# Mutating a nanobody against a DUF7689 protein

The target was a DUF7689 domain-containing protein from a Dehalococcoidia bacterium.

Target sequence: MPPPPEEELEIVFPGLSGVSWEVASPQDTTYNCVAFAIGEVDRWWWPLALPASGGYWPQDSPRAETLEAFRATLQGRGFMPVEDEALVEGVSKLALFARSARVVHVAVQREDGRWASKLGTQWDIVHPLRALEGEEYGSVAAILARPTR

Starting nanobody, numbered sequentially: QVQLQESGGGLVQPGGSLRLSCAASGLTSLMDLMGWFRQAPGKEREFVAMIITSNGITDYADSVKGRFTISRDNGKNTVYLQMDSLKPEDTAVYYCAAGRTFSLSLGLPDRYASWGQGTQVTVSS

Modelled complex:
């Protein structure tokens, strides 16, 4: 039998082992991490063609996986670079994870200071920010913030 | 343990067709990404096609769009690559790969955790 998904997730993200984290949604294939981070649950956002048939990226935004392209694109949704991930009342934050000089994941800060991430076609999870650093997602490379809507 | 076994390669004339198969065993519930890559002599391994098996989304390298089709067998962990209108430029070892959808840009080899040993396709006049 395959292992339970929670055990497999701790193998993929070793930093989840021994910390408080939880699954916060059903499995859902209709949205990804970028869409989720900006409050959308009905489409996938990504700048490149793969998968082109399921992806959205704003028409006037740079189509690249670089930190610069993501910052420019998320600025269109009001997000600006900030120094750290500290919880600030009235402020919503995103974290960009990068590996091999490419953005690979976006997480969103919750009002309780924990972070939420949509894991591709699977679940939303709630976790400490850096628990997802490692081989799959690389490391946090940028924090962006905007006023809470 | 994840194991991927390609089959269906061979020698074919230009304009011909081949169908590759990839039989997968040991896939975990998080591994719903399957892909085909190819590597020609002296070149880097390149993306050919992918399928997300949980929702049926597919995509293709521009060089094969309209000629190749990726599909899966219902109820089994077998993925196919139907290759039509083959050209000499399609000559390569074709690899099946399995991964997760957690990181996007699913045409990059480092998104795939498991690989088959490859099957040779040769298109020669």
């Amino acid at each position: 039998m395959p292992p339970p998904p929670e055990e497999e997730l701790e193998i993929v993200f070793p930093g989840l082992s021994g910390v408080s984290w939880e699954v916060a949604s059903p499995q859902d294939t209709t949205y990804n991490c970028v869409a989720f981070a900006i409050g959308e649950v009905d489409r996938w956002w990504w700048p490149l063609a793969l998968p082109a048939s399921g992806g959205y990226w704003p028409q006037d935004s740079p189509r690249a996986e670089t930190l610069e392209a993501f910052r420019a694109t998320l600025q269109g949704r009001g997000f600006m670079p900030v120094e750290d991930e500290a919880l600030v009342e009235g402020v919503s934050k995103l974290a960009l994870f990068a590996r091999s000089a490419r953005v690979v994941h976006v997480a969103v800060q919750r009002e309780d200071g924990r972070w939420a991430s949509k894991l591709g076609t699977q679940w939303d999870i709630v976790h400490p920010l850096r628990a997802l650093e490692g081989e799959e997602y690389g490391s946090v490379a940028a924090i962006l913030a905007r006023p809470t809507r | 343990q994840v194991q991927l076994q390609e089959s269906g390669g061979g020698l074919v004339q230009p304009g011909g067709s081949l169908r590759l198969s990839c039989a997968a065993s040991g896939l975990t519930s998080l591994m719903d990404l399957m892909g085909w890559f190819r590597q020609a002599p002296g070149k880097e391994r390149e993306f050919v096609a992918m399928i997300i098996t949980s929702n049926g989304i597919t995509d293709y390298a521009d060089s094969v769009k309209g000629r190749f089709t990726i599909s899966r067998d219902n109820g089994k962990n077998t993925v196919y690559l139907q290759m039509d209108s083959l050209k000499p430029e399609d000559t390569a070892v074709y690899y099946c790969a399995a991964g997760r959808t957690f990181s996007l840009s699913l045409g990059l080899p480092d998104r795939y955790a498991s690989w088959g040993q490859g099957t040779q396709v040769t298109v020669s006049s």

Every structure and binding outcome here was predicted, and none was measured.

## 1. D59E and G107R

With D59E in CDR2 and G107R in CDR3, predicted affinity rose, and the design became the incumbent. Asp59 had lain against the target's Leu50–Ala52 loop segment, whereas the longer Glu59 reached target Trp46. Arg107 only grazed target Leu48. The contacts pointed to a resettled CDR2, but neither mutation was tested alone.

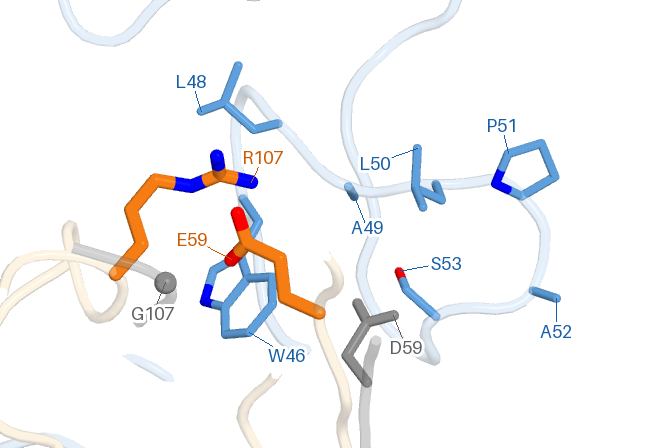
D59E and G107R, with old side chains gray, new ones orange and target residues, including Trp46, Leu48 and Leu50, blue. The close-ups each come from a single predicted structure, whose polar contacts are dashed; the text counts only contacts that most of the models share.

## 2. D32E and F102L

Combining D32E in CDR1 with F102L in CDR3 gave a poorer predicted binder than the incumbent. The longer acid hydrogen-bonded to target Gln122 instead of Thr121. Leu102 kept target Phe13 and Leu119 but lost the ring's contacts with Leu9 and Val12, and the pose shifted. Thinner coverage of this hydrophobic patch may have contributed.

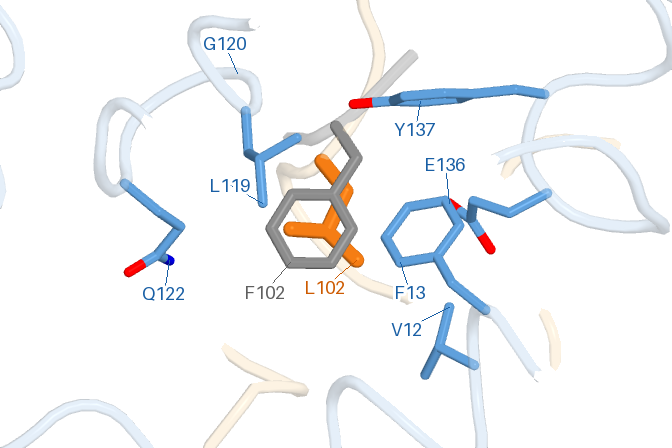
F102L beside target Val12, Phe13, Leu119 and Tyr137.

## 3. L104Y and D110Y

Predicted affinity fell with the CDR3 mutations L104Y and D110Y. Leu104 had nestled among target Cys33, Val34, Phe70 and His105; the bulkier tyrosine reached toward Trp44 and Trp46, keeping the backbone hydrogen bond to target Val104. Tyr110 still hydrogen-bonded to target Arg99 but, being neutral, could not replace the aspartate's salt bridge.

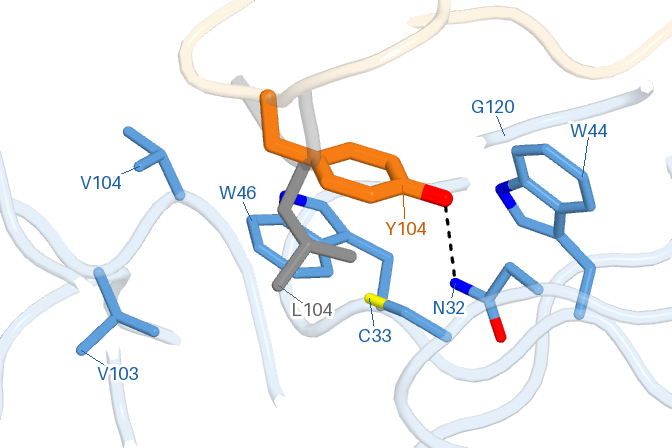
L104Y among target Cys33, Trp44, Trp46 and Val104.

## 4. S54L and L108M

S54L in CDR2 and L108M in CDR3 lowered predicted affinity. Leu54 rested on target Gln27, Thr29 and Thr121, while Met108 met target Arg102 as leucine had. Covering polar groups with a hydrocarbon may have been costly, as may the loss of binder Asp32's packing against Thr121.

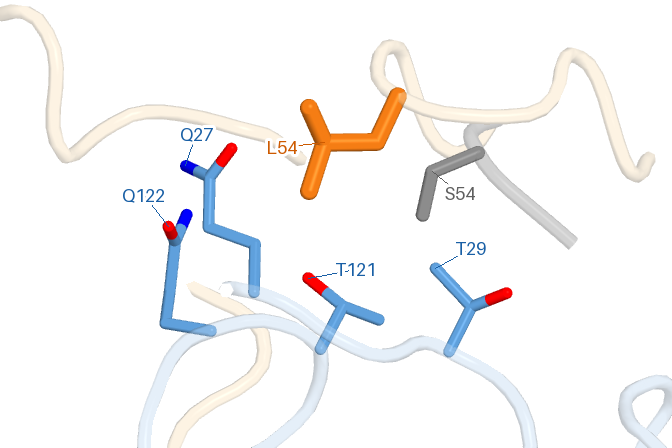
S54L near target Gln27, Thr29 and Thr121.

## 5. L30T and S103H

The design carrying L30T in CDR1 and S103H in CDR3 was a poorer predicted binder. Thr30 added a hydrogen bond to target Glu8, and His103 bonded to target Glu136. These gains were perhaps outweighed in CDR2, where Ile57 left target Gly54 and Thr58 lost its backbone pairing with target Ser53.

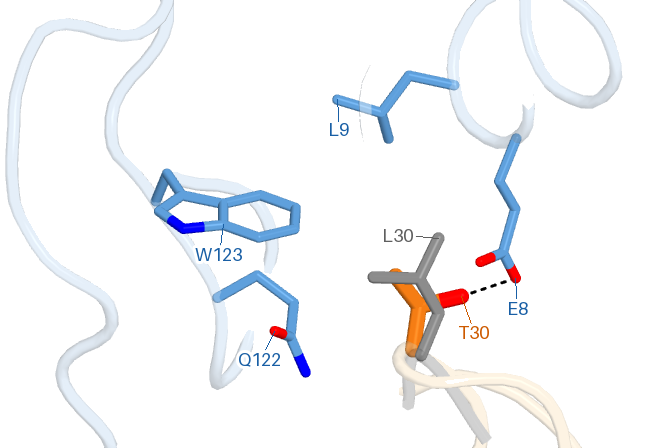
L30T beside target Glu8, Gln122 and Trp123.

## 6. S29T and S103G

When S29T in CDR1 was paired with S103G in CDR3, predicted affinity fell. Binder Thr29 gained a backbone hydrogen bond to target Gln122, and Gly103, like serine, made little contact. These local changes did not explain the decline, although CDR2 again lost contacts with target Ser53 and Gly54.

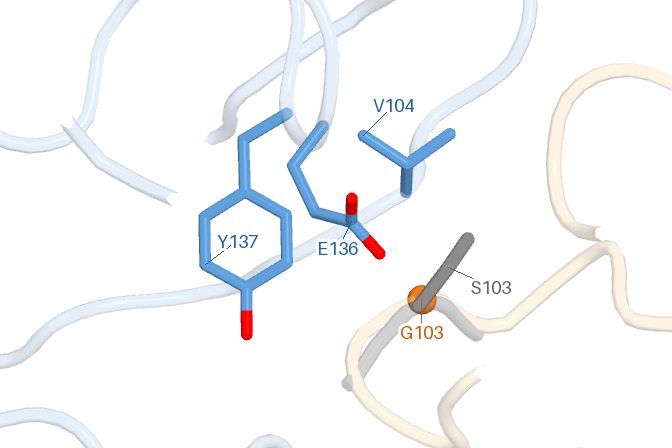
S103G near target Val104, Glu136 and Tyr137.

## 7. I52L and L104Y

I52L in CDR2 with L104Y in CDR3 made a far poorer predicted binder. Ile52 had leaned on target Trp44, a contact its differently branched isomer lost. Tyr104 lay only against target Trp46, giving up both leucine's hydrophobic niche and the backbone bond to target Val104. Loosening two loops together may explain the size of the drop.

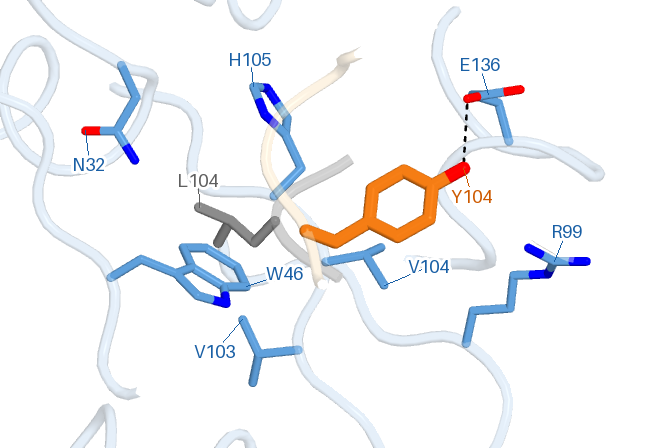
L104Y with target Trp46, Val104 and His105.

## 8. L104I and S105F

The adjacent CDR3 mutations L104I and S105F sharply reduced predicted affinity. Ile104 moved onto target Trp44 and Trp46 and lost the backbone bond to target Val104. Phe105 touched a broad surface but lacked the hydroxyl that had bonded to target Glu65. The pose shifted, suggesting that the added branching near the backbone, the ring or both fitted poorly.

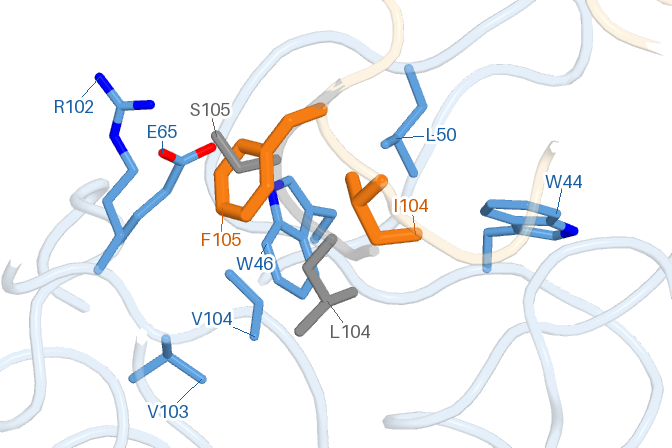
L104I and S105F near target Trp44, Trp46, Glu65 and Val104.

## 9. L30K and L104M

L30K in CDR1 and L104M in CDR3 produced a better predicted binder, which became the incumbent. Lys30 kept leucine's contacts with target Glu8 and Trp123 and added a salt bridge to Glu8, on a target helix. Flexible Met104 lay against target Asn32, Trp44 and Trp46 while preserving the backbone bond to target Val104. Either the charge pairing or methionine's fit against aromatic rings could have helped.

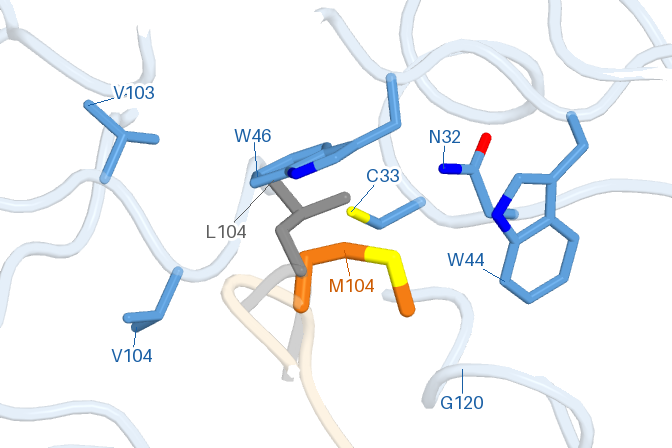
L104M among target Asn32, Trp44, Trp46 and Val104.

## 10. E59D and S105G

E59D in CDR2 and S105G in CDR3 left predicted affinity about level, so the incumbent stayed. Asp59 exchanged target Ala49 for Trp46 and no longer sat close to the like-charged target Glu65. Gly105 bonded to Glu65 through its backbone, apparently standing in for the serine hydroxyl.

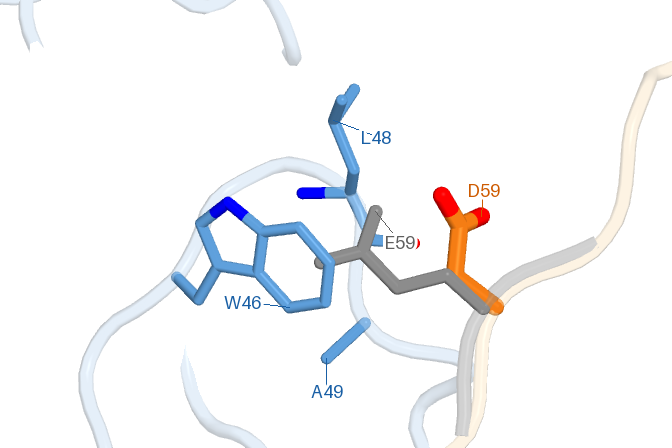
E59D beside target Trp46, Leu48 and Ala49.

## 11. S54A and E59D

With S54A and E59D, both in CDR2, predicted affinity fell. Ala54 still touched target Thr29, and Asp59 made the same contacts as in the previous design, so neither site offered a clear cause. Farther away, binder Lys30 lost its packing against target Glu8 and Trp123.

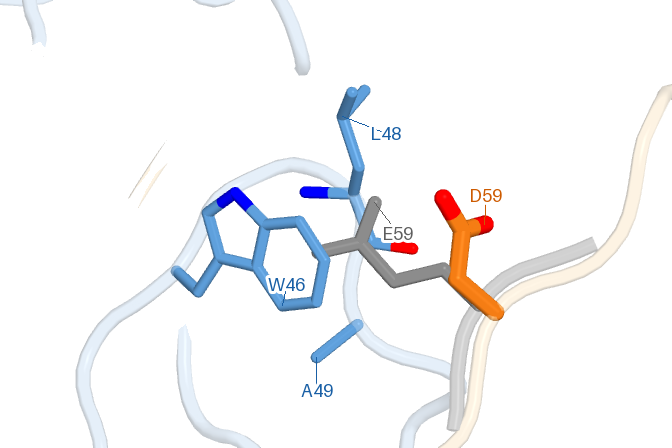
E59D with target Trp46, Leu48 and Ala49.

## 12. K30L and E59D

Restoring two starting residues through K30L and E59D gave a much poorer predicted binder. Leu30 made hydrophobic contact with target Leu9 but could form no salt bridge to Glu8. Asp59 merely brushed target Leu50, and binder Thr58 lost its backbone bond to that residue. Since Asp59 had been tolerated alongside Gly105, the missing lysine was a plausible contributor.

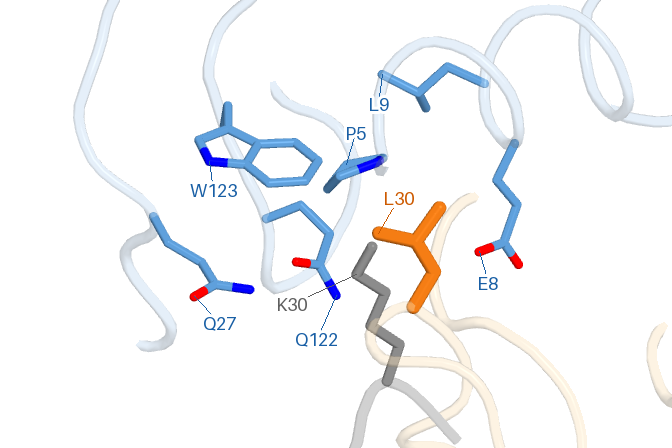
K30L near target Glu8, Leu9 and Trp123.

## 13. K30S and S54N

After K30S in CDR1 and S54N in CDR2, predicted affinity fell steeply. Ser30 hydrogen-bonded to target Glu8 but offered no opposing charge, and Asn54 scarcely reached target Thr29. The pose shifted, and binder Ile52 and Ile57 both came away from target Trp44.

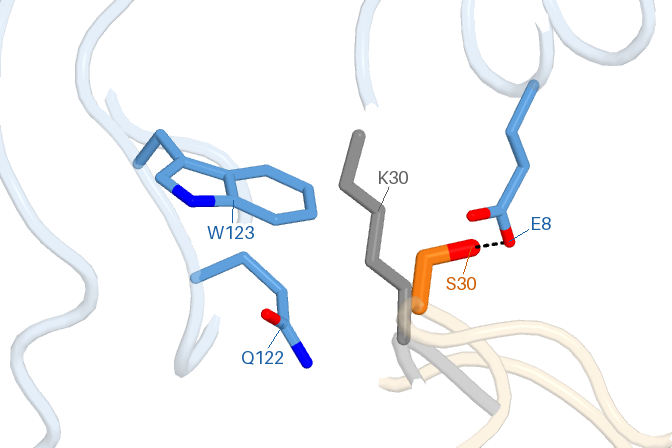
K30S near target Glu8, Gln122 and Trp123, with the old binder laid onto the new pose.

## 14. I52S and R100S

I52S in CDR2 together with R100S in CDR3 yielded a far poorer predicted binder. In the incumbent, Ile52 had covered target Trp44 and Arg100 had formed a salt bridge with target Glu8. Small, neutral serine would be expected to do neither job, but the new complex was too uncertain for its contacts to be read.

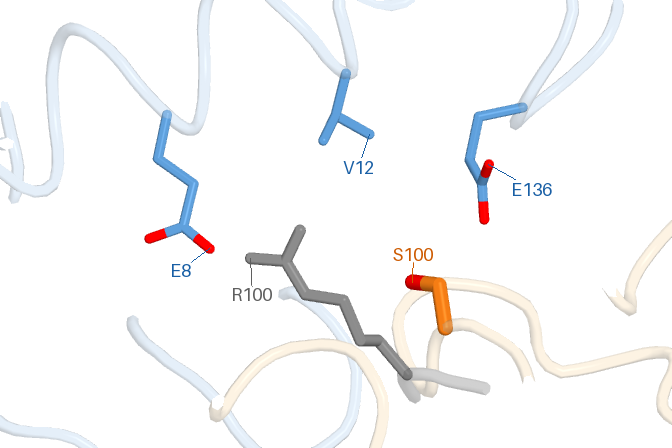
R100S with target Glu8, Val12 and Glu136.

## 15. I57Y and E59M

The CDR2 pair I57Y and E59M caused a large fall in predicted affinity. Ile57 had fitted against target Trp44 and Gly54, whereas the larger tyrosine met Ala49 and Gly55. Met59 retained only target Leu48. Between them, Thr58 lost backbone bonds to target Leu50 and Ser53, suggesting that the segment had been displaced.

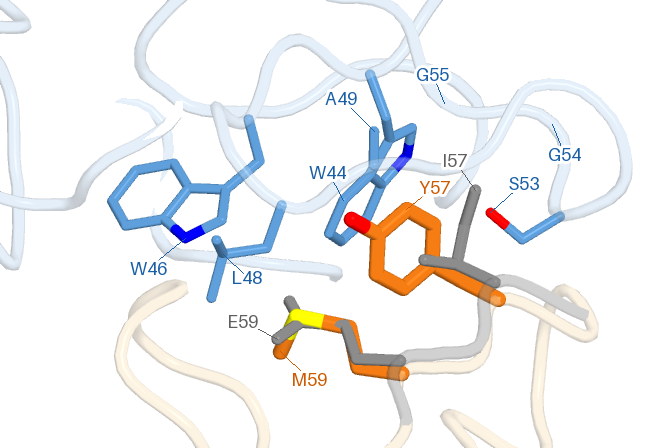
I57Y and E59M near target Trp44, Leu48, Ala49 and Gly55.

## 16. F102I and R111G

F102I and R111G in CDR3 left predicted affinity essentially unchanged and were not kept. Ile102 traded contacts including target Leu9 and Val12 for Phe13, retaining backbone bonds to Gly120 and Tyr137. Gly111 gave up a salt bridge to target Glu136 but also removed a positive charge near target Arg99. These effects may have cancelled.

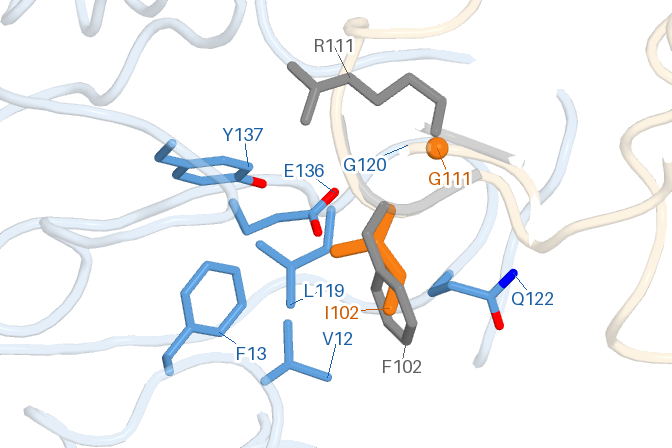
F102I and R111G with target Val12, Phe13, Glu136 and Tyr137.

## 17. S103A and S105G

Trimming CDR3 with S103A and S105G raised predicted affinity, and this design replaced the incumbent. Ala103 stayed against target Tyr137, although the serines' hydrogen bonds to target Glu136 and Glu65 were lost. Nearby, binder Thr101 rearranged its bonds to target Thr121 and gained a backbone bond to Gly120. Smaller residues may have let the loop settle more favorably.

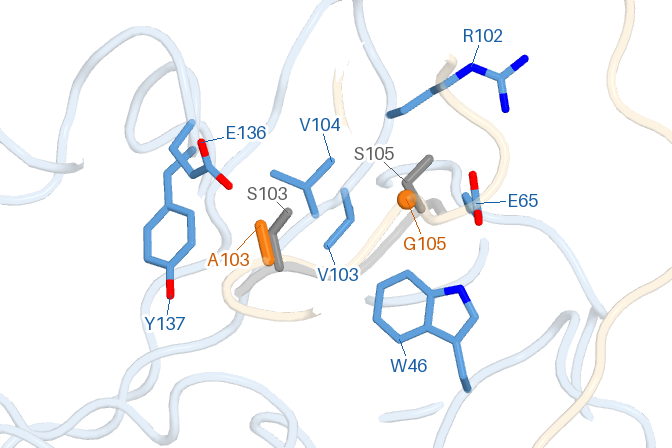
S103A and S105G near target Glu65, Glu136 and Tyr137.

## 18. D32P and I57V

D32P in CDR1 and I57V in CDR2 gave a poorer predicted binder. Pro32 lost the aspartate's hydrogen bond to target Thr121, and binder Thr101 lost its bond to target Gly120. Val57 preserved the contacts with target Trp44 and Gly54, making proline the likelier, though unproven, cause.

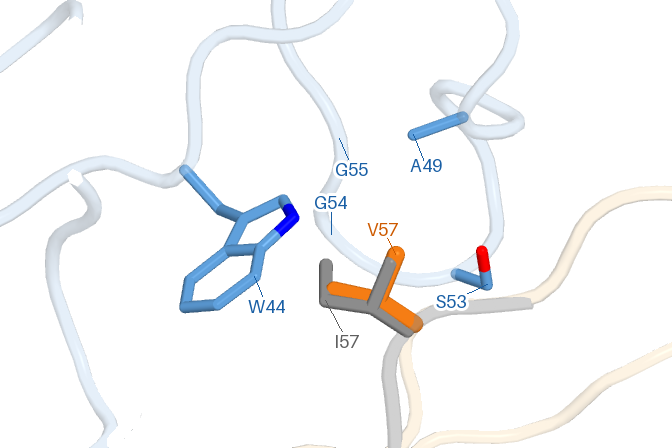
I57V beside target Trp44 and Gly54.

## What the predictions favored

Design 17 was the best overall and a far better predicted binder than the starting nanobody, with a confidently modelled interface. It carried L30K, D59E, S103A, L104M, S105G and G107R.

Final sequence: QVQLQESGGGLVQPGGSLRLSCAASGLTSKMDLMGWFRQAPGKEREFVAMIITSNGITEYADSVKGRFTISRDNGKNTVYLQMDSLKPEDTAVYYCAAGRTFAMGLRLPDRYASWGQGTQVTVSS

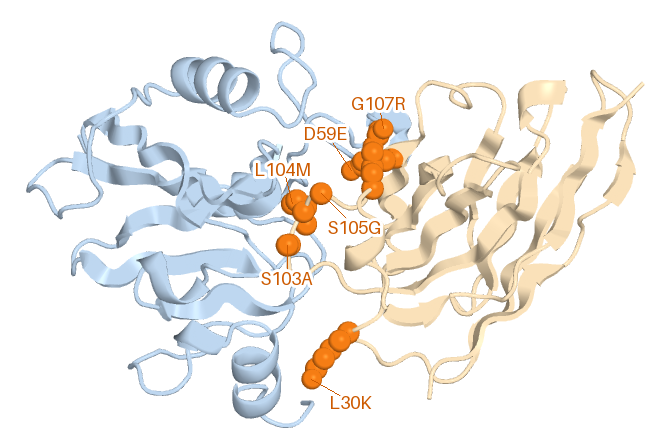
The final complex, with the target pale blue, the binder pale orange and side chains that differ from the start as orange spheres.

Because mutations came in pairs, preferences at single positions remained inferences. The predictions favored complementary charges, with binder Lys30 and Arg100 facing target Glu8 and binder Asp110 facing target Arg99, along with a short acid at binder position 32 bonding to target Thr121.

They also favored hydrophobic cover for target Trp44 and Trp46, supplied by isoleucines at binder positions 52 and 57 and a flexible methionine at 104. Binder position 102 suited a hydrophobic side chain, not necessarily aromatic, while alanine at 103 and glycine at 105 worked well together. Backbone bonds from binder Thr58, Thr101, Phe102 and Met104 held the loops against the target.

The changes to avoid, on these predictions, were aromatic rings at binder positions 57, 104 and 105, removal of the positive charges near target Glu8, and added side-chain contact that came at the expense of backbone pairing.